# Side-chain replacements in a nanobody against a BrnT family toxin

The target is a BrnT family toxin from Actinomycetes.

Target sequence: MGFEWPDWAIAHLVGVEPSEVRQVLAASRRWPRPAFDGQVAVLTVWGRTTAGRPLIVVTRQRDDWTWVIIGARALRAEELAQFEEWESGNTA

Starting nanobody sequence: QLQLVESGGGLVQAGGSMRLSCAASGSIINYAMGWHRQAPGKQRELVAAIFNGVTVYDDSVKGRFTISRDNTKNTVYLQMNSLKVEDTAVYYCARLTSILTGTSYWGQGTQVTVSS

In silico complex, binder last:
């Protein structure tokens, strides 16, 4: 499994550095959640950076082996509460 | 202004079924539409979404809930089977936009209460 970074995806990092996205995607504790981004079915990945910062990373599957990073941002307050509830139920 | 009106909620026993409807005041054909729910003391969360025949579901409802739409009637449905007490929530219909920057349009919600 690999992640592709199209040139345009960096413009869709909202207050987030590419290194932070890589940290979330590499973390052992990740919460994959399917969703729609506009008209496109996506997989969102909720997780924390090494510094503990909670992010949502938006990805889309291109083929069996390749995922494209579409964008990322910090979790909003309501999302963080939901994520923390998930974290407390999953002591991984 | 787009209005989304949910209906079909109520009281149902665990193991039962219920179908929610969402009537839109304007065309929804070009939009992903979704159902969200908010349980007491919890945050609103996505339950299911649909666009152009493609569906996504939260893991907690997968296999039990089915989202569908009728674009000619500007209506979205949520068929809920094998209901559990933890499905108790206010269910909101939404017209979805960008996850990163957008603002979704929400209905007023319909209460679903699952009794044991």
């Amino acid at each position: 499994m690999g992640f592709e970074w199209p040139d345009w995806a960096i413009a869709h990092l909202v207050g987030v550095e590419p290194s932070e996205v890589r940290q979330v995607l590499a973390a052992s504790r990740r919460w994959p959640r399917p969703a729609f981004d506009g008209q496109v079915a996506v997989l969102t990945v909720w997780g924390r950076t090494t510094a503990g910062r909670p992010l949502i990373v938006v990805t889309r599957q291109r083929d069996d082996w390749t995922w494209v990073i579409i964008g990322a941002r910090a979790l909003r307050a309501e999302e963080l509460a939901q994520f923390e509830e998930w974290e407390s139920g999953n002591t991984a | 202004q787009l209005q989304l009106v949910e209906s079909g909620g109520g009281l149902v026993q665990a193991g039962g079924s219920m179908r929610l409807s969402c009537a839109a005041s304007g065309s929804i054909i070009n939009y992903a539409m979704g159902w969200h729910r908010q349980a007491p003391g919890k945050q609103r969360e996505l339950v299911a979404a649909i666009f152009n025949g493609v569906t996504v579901y939260d893991d907690s409802v997968k296999g039990r809930f089915t989202i569908s739409r009728d674009n000619t009637k500007n209506t979205v449905y949520l068929q809920m089977n094998s209901l559990k007490v933890e499905d108790t929530a206010v269910y909101y219909c939404a017209r979805l936009t960008s996850i990163l920057t957008g603002t979704s349009y929400w209905g007023q919600g319909t209460q679903v209460t699952v009794s044991s």

All structures and binding effects described here are computed rather than measured, and may be mistaken.

## CDR2 and the target strand around Phe36

The first candidate applies F51H+V54F+T103Y to the starting design (numbering is sequential along each chain). Binder Phe51 rests against target Phe36 and Gln39, binder Val54 also meets Phe36, and binder Thr103 has no settled partner. With these replacements, the predicted hold on the target loosens greatly, and no reliable pose emerges. Altering two neighbours of the same aromatic ring may spoil the fit around it, although their effects cannot be separated here. The starting design remains the current lead.

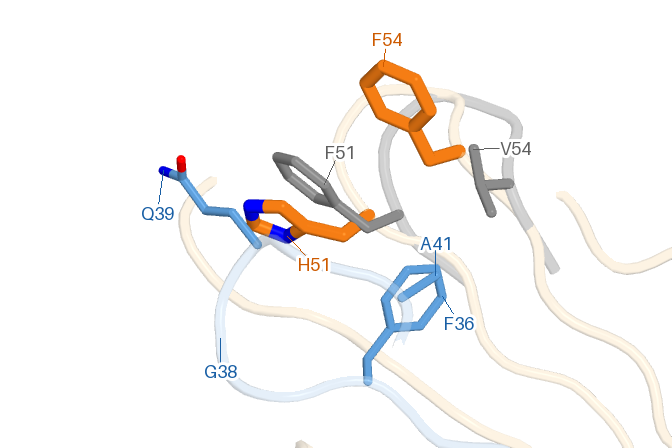
F51H+V54F beside target Phe36, Gly38, Gln39 and Ala41, with old side chains in gray, new ones in orange and target residues in blue. Here and below, any dashes link polar atoms that lie close in one sampled model; a bond that most other predictions lack is treated as absent in the text.

D58K reverses the charge of binder Asp58, which forms a salt bridge with target Arg33. Put simply, the replacement is expected to make the binder stick less tightly. The bound arrangement becomes uncertain, but lysine beside arginine would plausibly turn an attraction into a repulsion. Asp58 is kept.

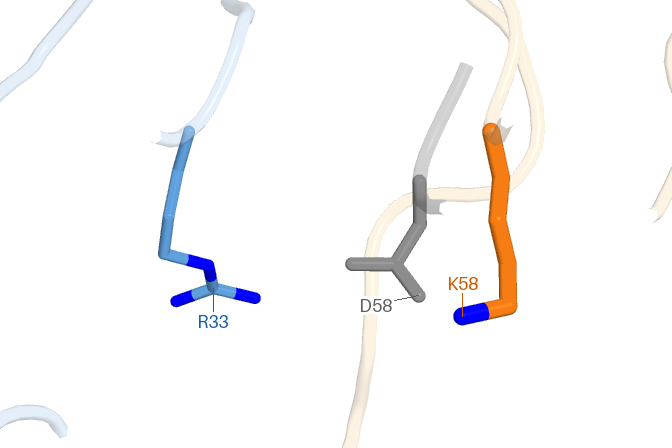
D58K beside target Arg33.

V56I+L96P alters binder Val56, which lies along target Pro34, Ala35 and Phe36, and binder Leu96, which grazes Phe36. Under this candidate, interaction with the target is predicted to be strongly disfavoured. The binder cannot be placed with confidence, and the pair is dropped. Proline is the likelier cause, since it removes a backbone hydrogen-bond donor and constrains the base of CDR3, but it is not tested alone.

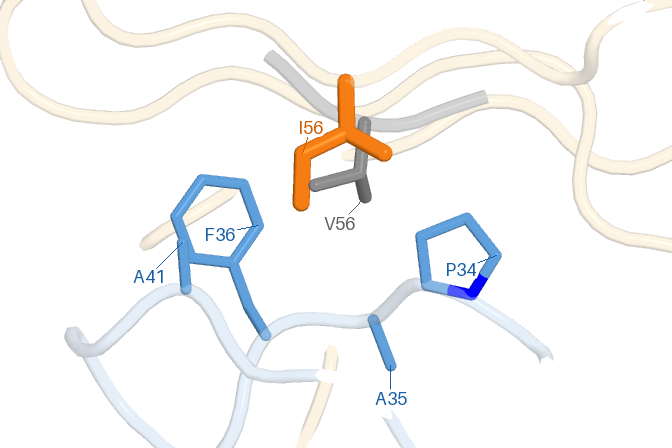
V56I beside target Pro34, Ala35, Phe36 and Ala41.

I50H+V56I+T103Y combines the same replacement of Val56 with changes to binder Ile50, at the fringe of target Phe36, and the unengaged Thr103. Relative to the current lead, this candidate is predicted to bind better, and it takes over as lead. His50 and Ile56 keep their predecessors' contacts, so isoleucine at binder position 56 appears acceptable. Tyr103 now lies against target Arg76, and backbone hydrogen bonds link binder Gly102 to Arg76 and binder Gln43 to target Glu85. The salt bridge from binder Lys42 to Glu85 is lost, as is the hydrogen bond from binder Ser98 to target Asp37. An aromatic ring suits the flat, charged end of arginine and may contribute, but the gain belongs to the set as a whole.

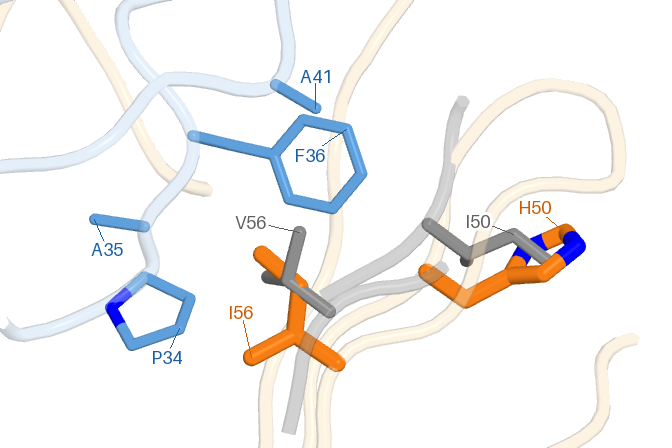
I50H+V56I beside target Pro34, Ala35, Phe36 and Ala41.

## The loops facing target Asp37 to Gln39 and Val58

T97A trims binder Thr97, whose backbone hydrogen-bonds to the backbone of target Gly38. With T97A, the modelled hold on the target tightens, and alanine is carried forward. The bond to Gly38 persists, as it needs no side chain, and binder Ser98 regains its bond to target Asp37. A smaller, unbranched residue may let this version of the loop settle more comfortably.

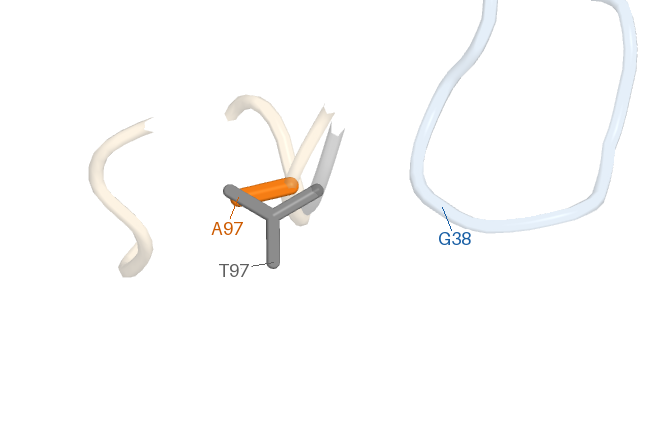
T97A beside target Gly38.

N30S+F51N+I99L involves all three binding loops. Binder Asn30 has a backbone hydrogen bond with target Gln39, and Phe51 covers Phe36 and Gln39. Binder Ile99 sits against target Phe36, Asp37 and Val58, with backbone hydrogen bonds to Asp37 and Arg73. In short, the binder is predicted to stick far less tightly, and the candidate is set aside. Ser30 and Leu99 nevertheless preserve the earlier contacts, while Asn51 still touches Phe36 and hydrogen-bonds to the Gln39 backbone. Elsewhere, binder Gln43 no longer rests on target Glu85. These modest changes do not readily explain so large a loss.

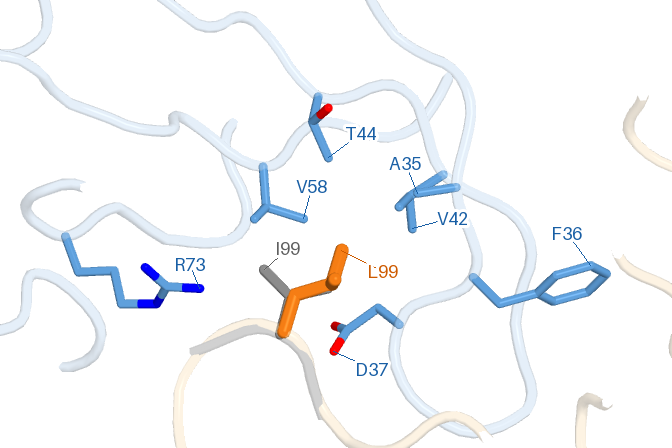
I99L among target Phe36, Asp37, Val58, Arg73 and their neighbours.

N30Y+L100Q+G102W replaces binder Asn30 and Gly102, with their backbone bonds to target Gln39 and Arg76 respectively, and binder Leu100, which nestles against target Val58, Gly71 and Ala72. Under this candidate, the computed interaction is heavily disfavoured. No dependable pose results, and the current lead stands. Glutamine may be too polar for the patch that leucine covers, and the new rings may be hard to accommodate.

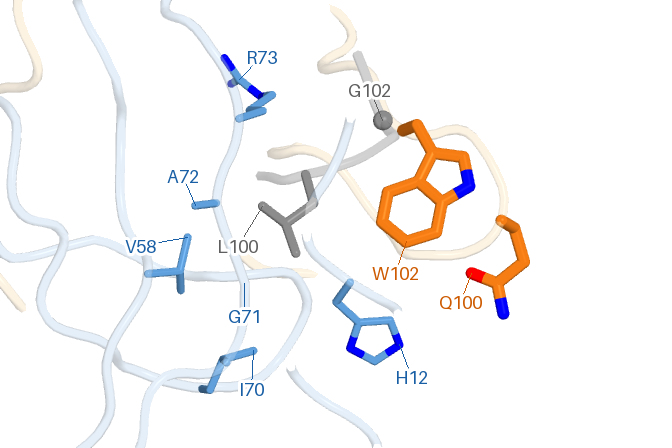
L100Q+G102W laid onto the earlier design's pose, near target His12, Val58, Gly71, Ala72 and Arg73.

I56V+I99V+Y103F slightly shortens three binder side chains: Ile56 along target Pro34 to Phe36, Ile99 against target Phe36, Asp37 and Val58, and Tyr103 on target Arg76. Compared with the current lead, the candidate is expected to bind far worse. Its placement is unresolved and it is discarded. Valine at position 56 supports a defined interface in the starting design, so suspicion falls more on a gap left at position 99, the missing tyrosine hydroxyl, or the combination.

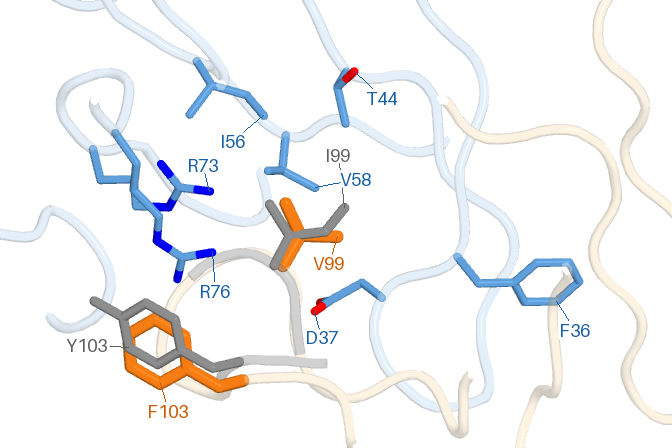
I99V+Y103F with target Phe36, Asp37, Val58, Arg73 and Arg76.

## The surroundings of target Phe36 and Arg76

V54F on its own enlarges binder Val54, which touches target Phe36. With this replacement, the predicted hold loosens sharply, and valine stays. Phe54 still meets Phe36, so no lost contact accounts for the result. The site may simply fit a compact side chain better than a second ring, which could also have contributed to the first candidate's outcome.

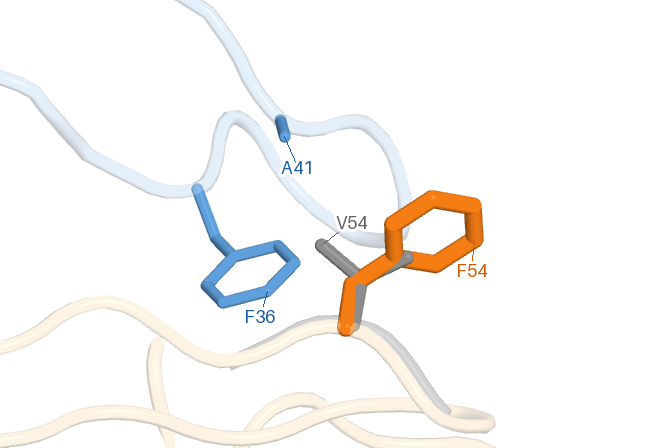
V54F beside target Phe36 and Ala41.

Y103E puts an acid in place of binder Tyr103, the ring lying against target Arg76. Put simply, the binder is expected to stick less tightly. Despite their opposite charges, Glu103 forms no lasting contact with Arg76, or with any other target residue. A flexible carboxylate may remain in water where a ring offers a broad packing surface. Tyrosine is retained.

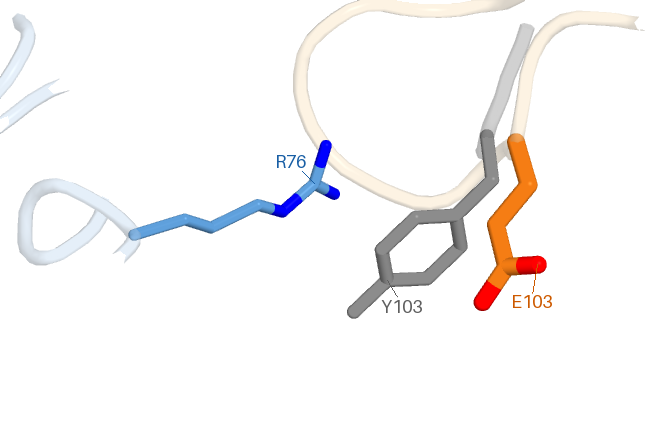
Y103E beside target Arg76.

H50F changes binder His50, which only brushes target Phe36. Under this replacement, interaction is predicted to be strongly disfavoured, and no convincing complex is obtained. So marginal a contact does not explain the loss. Because both isoleucine and histidine are accommodated here, the larger phenyl ring may disturb the shape of CDR2 itself. His50 remains.

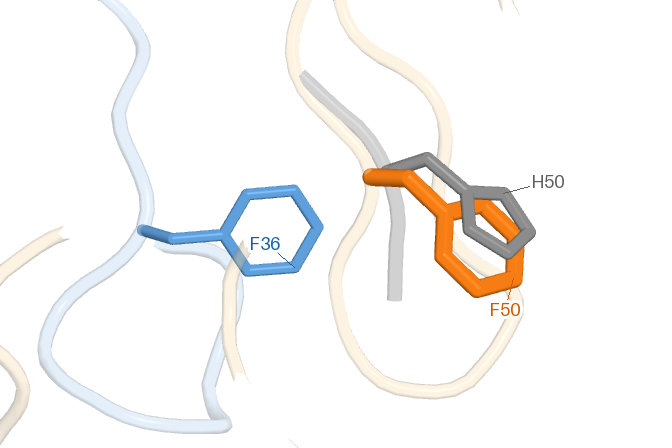
H50F laid onto the earlier design's pose, near target Phe36.

I56K+I99S+G102E introduces polar groups at binder Ile56 and Ile99, both in contact with target Phe36, and at binder Gly102, backbone-bonded to target Arg76. Relative to the current lead, this candidate is predicted to bind far worse. It has no well-defined pose and is not kept. Losing hydrophobic cover around Phe36 and Val58 is a reasonable explanation, though the share of each replacement is unknown.

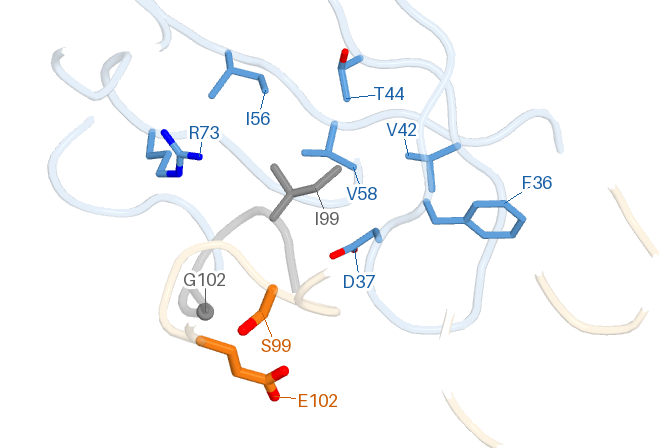
I99S+G102E laid onto the earlier design's pose, with target Phe36, Asp37, Val58 and Arg73.

F51H+A97V+Y103T alters binder Phe51 on target Phe36 and Gln39, binder Ala97 at the backbone of target Gly38, and binder Tyr103 on target Arg76. With this set, the computed hold weakens greatly, leaving the binding geometry uncertain and the current lead unchanged. Valine restores the branching that T97A removed, and threonine gives up the ring at Arg76. Either may add to the cost of a more polar residue at position 51.

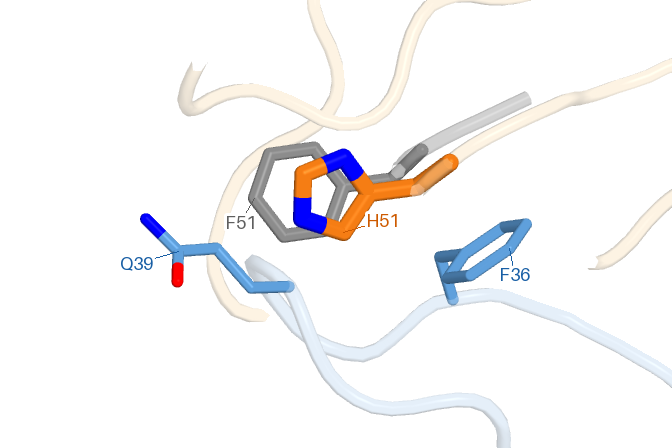
F51H beside target Phe36 and Gln39.

## The flanks of CDR3 and the adjoining loops

L96Y+S104N replaces binder Leu96, which scarcely reaches target Phe36, and binder Ser104, which has no consistent target contact. In plain terms, the pair is predicted to make the binder stick more tightly, and it becomes the current lead. Tyr96 packs against Phe36, Asn104 remains unengaged, and binder Ser98 again loses its bond to target Asp37. Fuller aromatic enclosure of Phe36 is the likeliest reason, although an indirect contribution from Asn104 cannot be excluded.

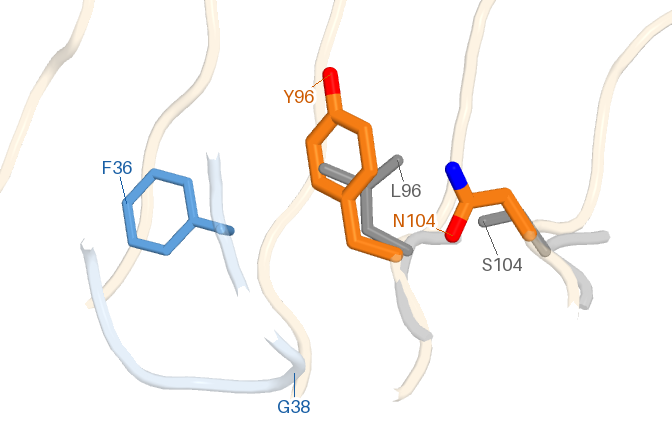
L96Y+S104N with target Phe36 and Gly38.

S98H+G102D changes binder Ser98, now only skimming target Asp37 and Gly38, and binder Gly102, with its backbone bond to target Arg76. Under this candidate, the modelled interaction is essentially unaffected, so the current lead is kept. His98 stays peripheral and Asp102 preserves the backbone bond. Neither side chain seems to add anything useful, but glycine is apparently not indispensable at position 102.

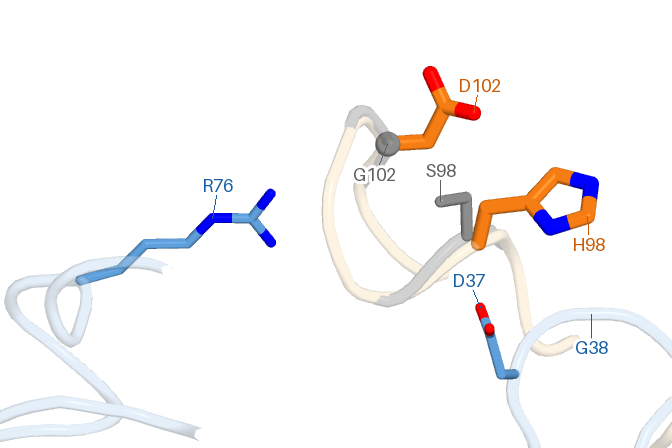
S98H+G102D with target Asp37, Gly38 and Arg76.

A32V+F51Y+Y103N enlarges binder Ala32, on target Phe36, and binder Phe51, on Phe36 and Gln39, while removing the ring that meets target Arg76. Against the current lead, it is expected to bind far worse. No trustworthy pose is found, and the set is rejected. Crowding around Phe36 is a plausible cause, since both enlarged positions already touch that ring.

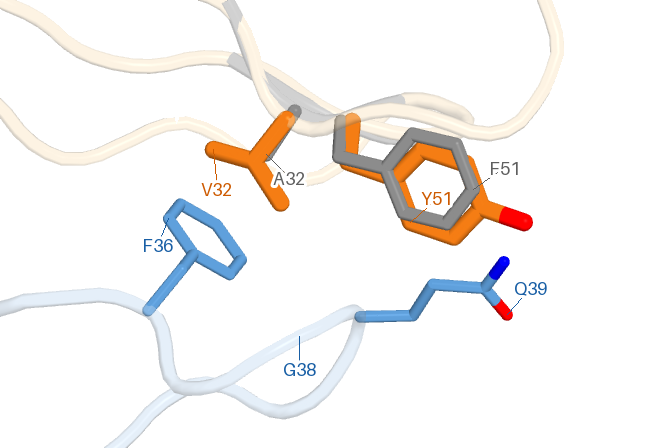
A32V+F51Y beside target Phe36, Gly38 and Gln39.

F51H+A97T+Y103N again replaces binder Phe51 and Tyr103, the partners of target Phe36 and Arg76, and restores threonine where binder Ala97 bonds to target Gly38. With these replacements, the predicted hold is about unchanged, and the current lead stays. His51 keeps its contacts with Phe36 and Gln39, Thr97 keeps the backbone bond, and Asn103 just grazes Arg76. Binder Arg44 gains a backbone hydrogen bond to target Gln82. That bond, or the support of Tyr96, may explain why histidine, threonine and the loss of Tyr103 are tolerated here. The result also points to A32V or F51Y, rather than Y103N, as the difficulty in the preceding candidate.

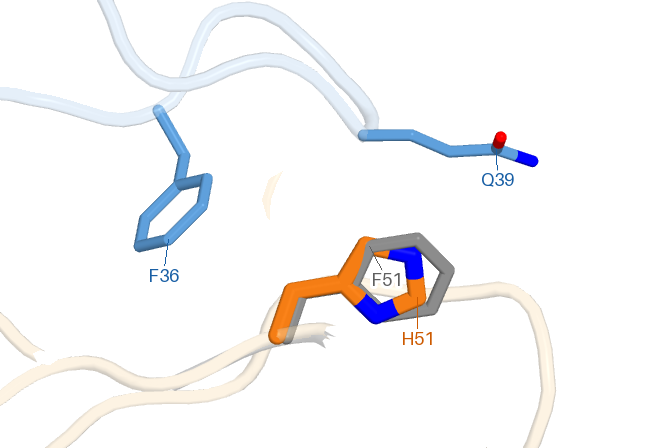
F51H with target Phe36 and Gln39.

G102W alone places tryptophan at binder Gly102, which holds target Arg76 through a backbone hydrogen bond. Put simply, the binder is expected to stick far less tightly. Its position on the target is no longer well defined, and glycine is kept. Since aspartate is tolerated here, the bulk of tryptophan is a likelier cause than the loss of glycine's flexibility. This replacement could also suffice to explain the outcome of N30Y+L100Q+G102W.

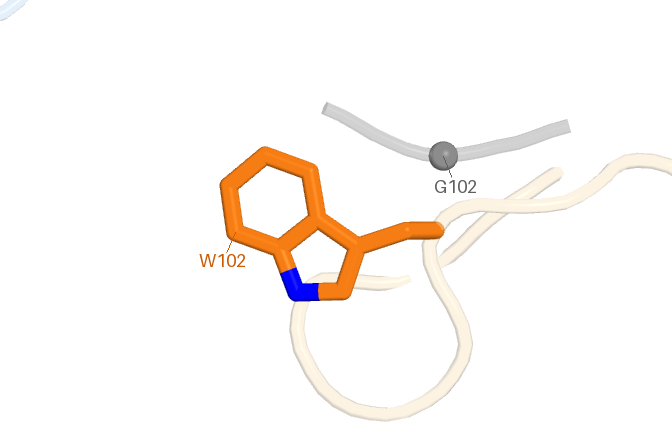
G102W laid onto the earlier design's pose, with no target residue near enough to be drawn.

H50L+I56F alters binder His50, at the edge of target Phe36, and binder Ile56, along target Pro34, Ala35 and Phe36. Under this pair, interaction is predicted to be strongly disfavoured. No clear bound arrangement emerges, and neither replacement is adopted. Phenylalanine may be too large for a site that accepts valine and isoleucine, or leucine may reshape CDR2.

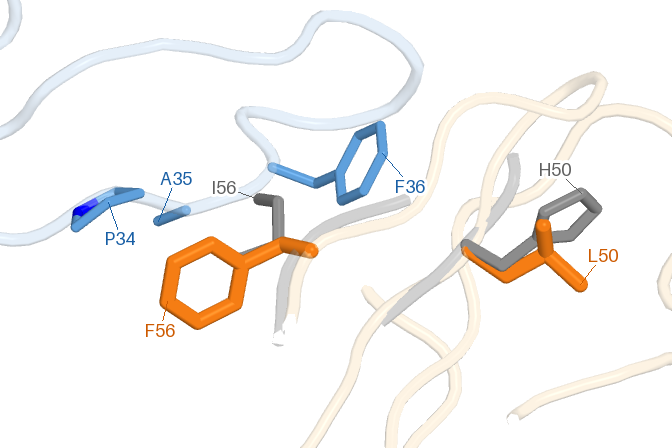
H50L+I56F laid onto the earlier design's pose, beside target Pro34, Ala35 and Phe36.

## The interface as a whole

The best design carries I50H+V56I+L96Y+T97A+T103Y+S104N. It is predicted to bind far better than the starting nanobody, and its interface is modelled with confidence.

Final sequence: QLQLVESGGGLVQAGGSMRLSCAASGSIINYAMGWHRQAPGKQRELVAAHFNGVTIYDDSVKGRFTISRDNTKNTVYLQMNSLKVEDTAVYYCARYASILTGYNYWGQGTQVTVSS

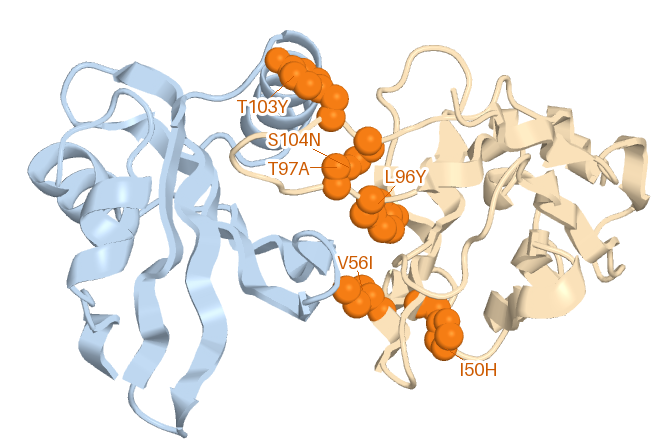
The final complex, with the target in pale blue, the binder in pale orange and side chains that differ from the start as orange spheres.

The predictions favour a close-fitting, largely hydrophobic enclosure for target Phe36. The binder builds it from small residues at Ala32 and Ala49, compact aliphatic ones at Val54 and Ile56, and rings at Phe51 and Tyr96, with histidine tolerated at position 51 in one combination. Alongside, binder Ile99 and Leu100 cover the patch around target Val58. Every candidate that changes either is predicted to be much weaker, though neither is replaced alone.

Around this core, backbone hydrogen bonds join binder Asn30 to target Gln39, Ala97 to Gly38, Ile99 to Asp37 and Arg73, and Gly102 to Arg76. Small side chains suit binder positions 97 and 102, and tyrosine at 103 is favoured over glutamate as a partner for Arg76. Binder framework residues Lys42, Gln43 and Arg44, which are never varied, meet the target helix spanning Glu78 to Glu85, where Arg44 forms a salt bridge with Glu78.

The predictions argue most directly against phenylalanine at binder positions 50 and 54, tryptophan at 102, lysine at 58 and glutamate at 103. Less certainly, because the evidence comes from combined replacements, they discourage proline at 96, enlargement at 32 or 51, charged or aromatic residues at 56, and polar ones at 99 or 100. Overall, they favour completing the packing around Phe36 from position 96 while keeping its other neighbours close to their present size.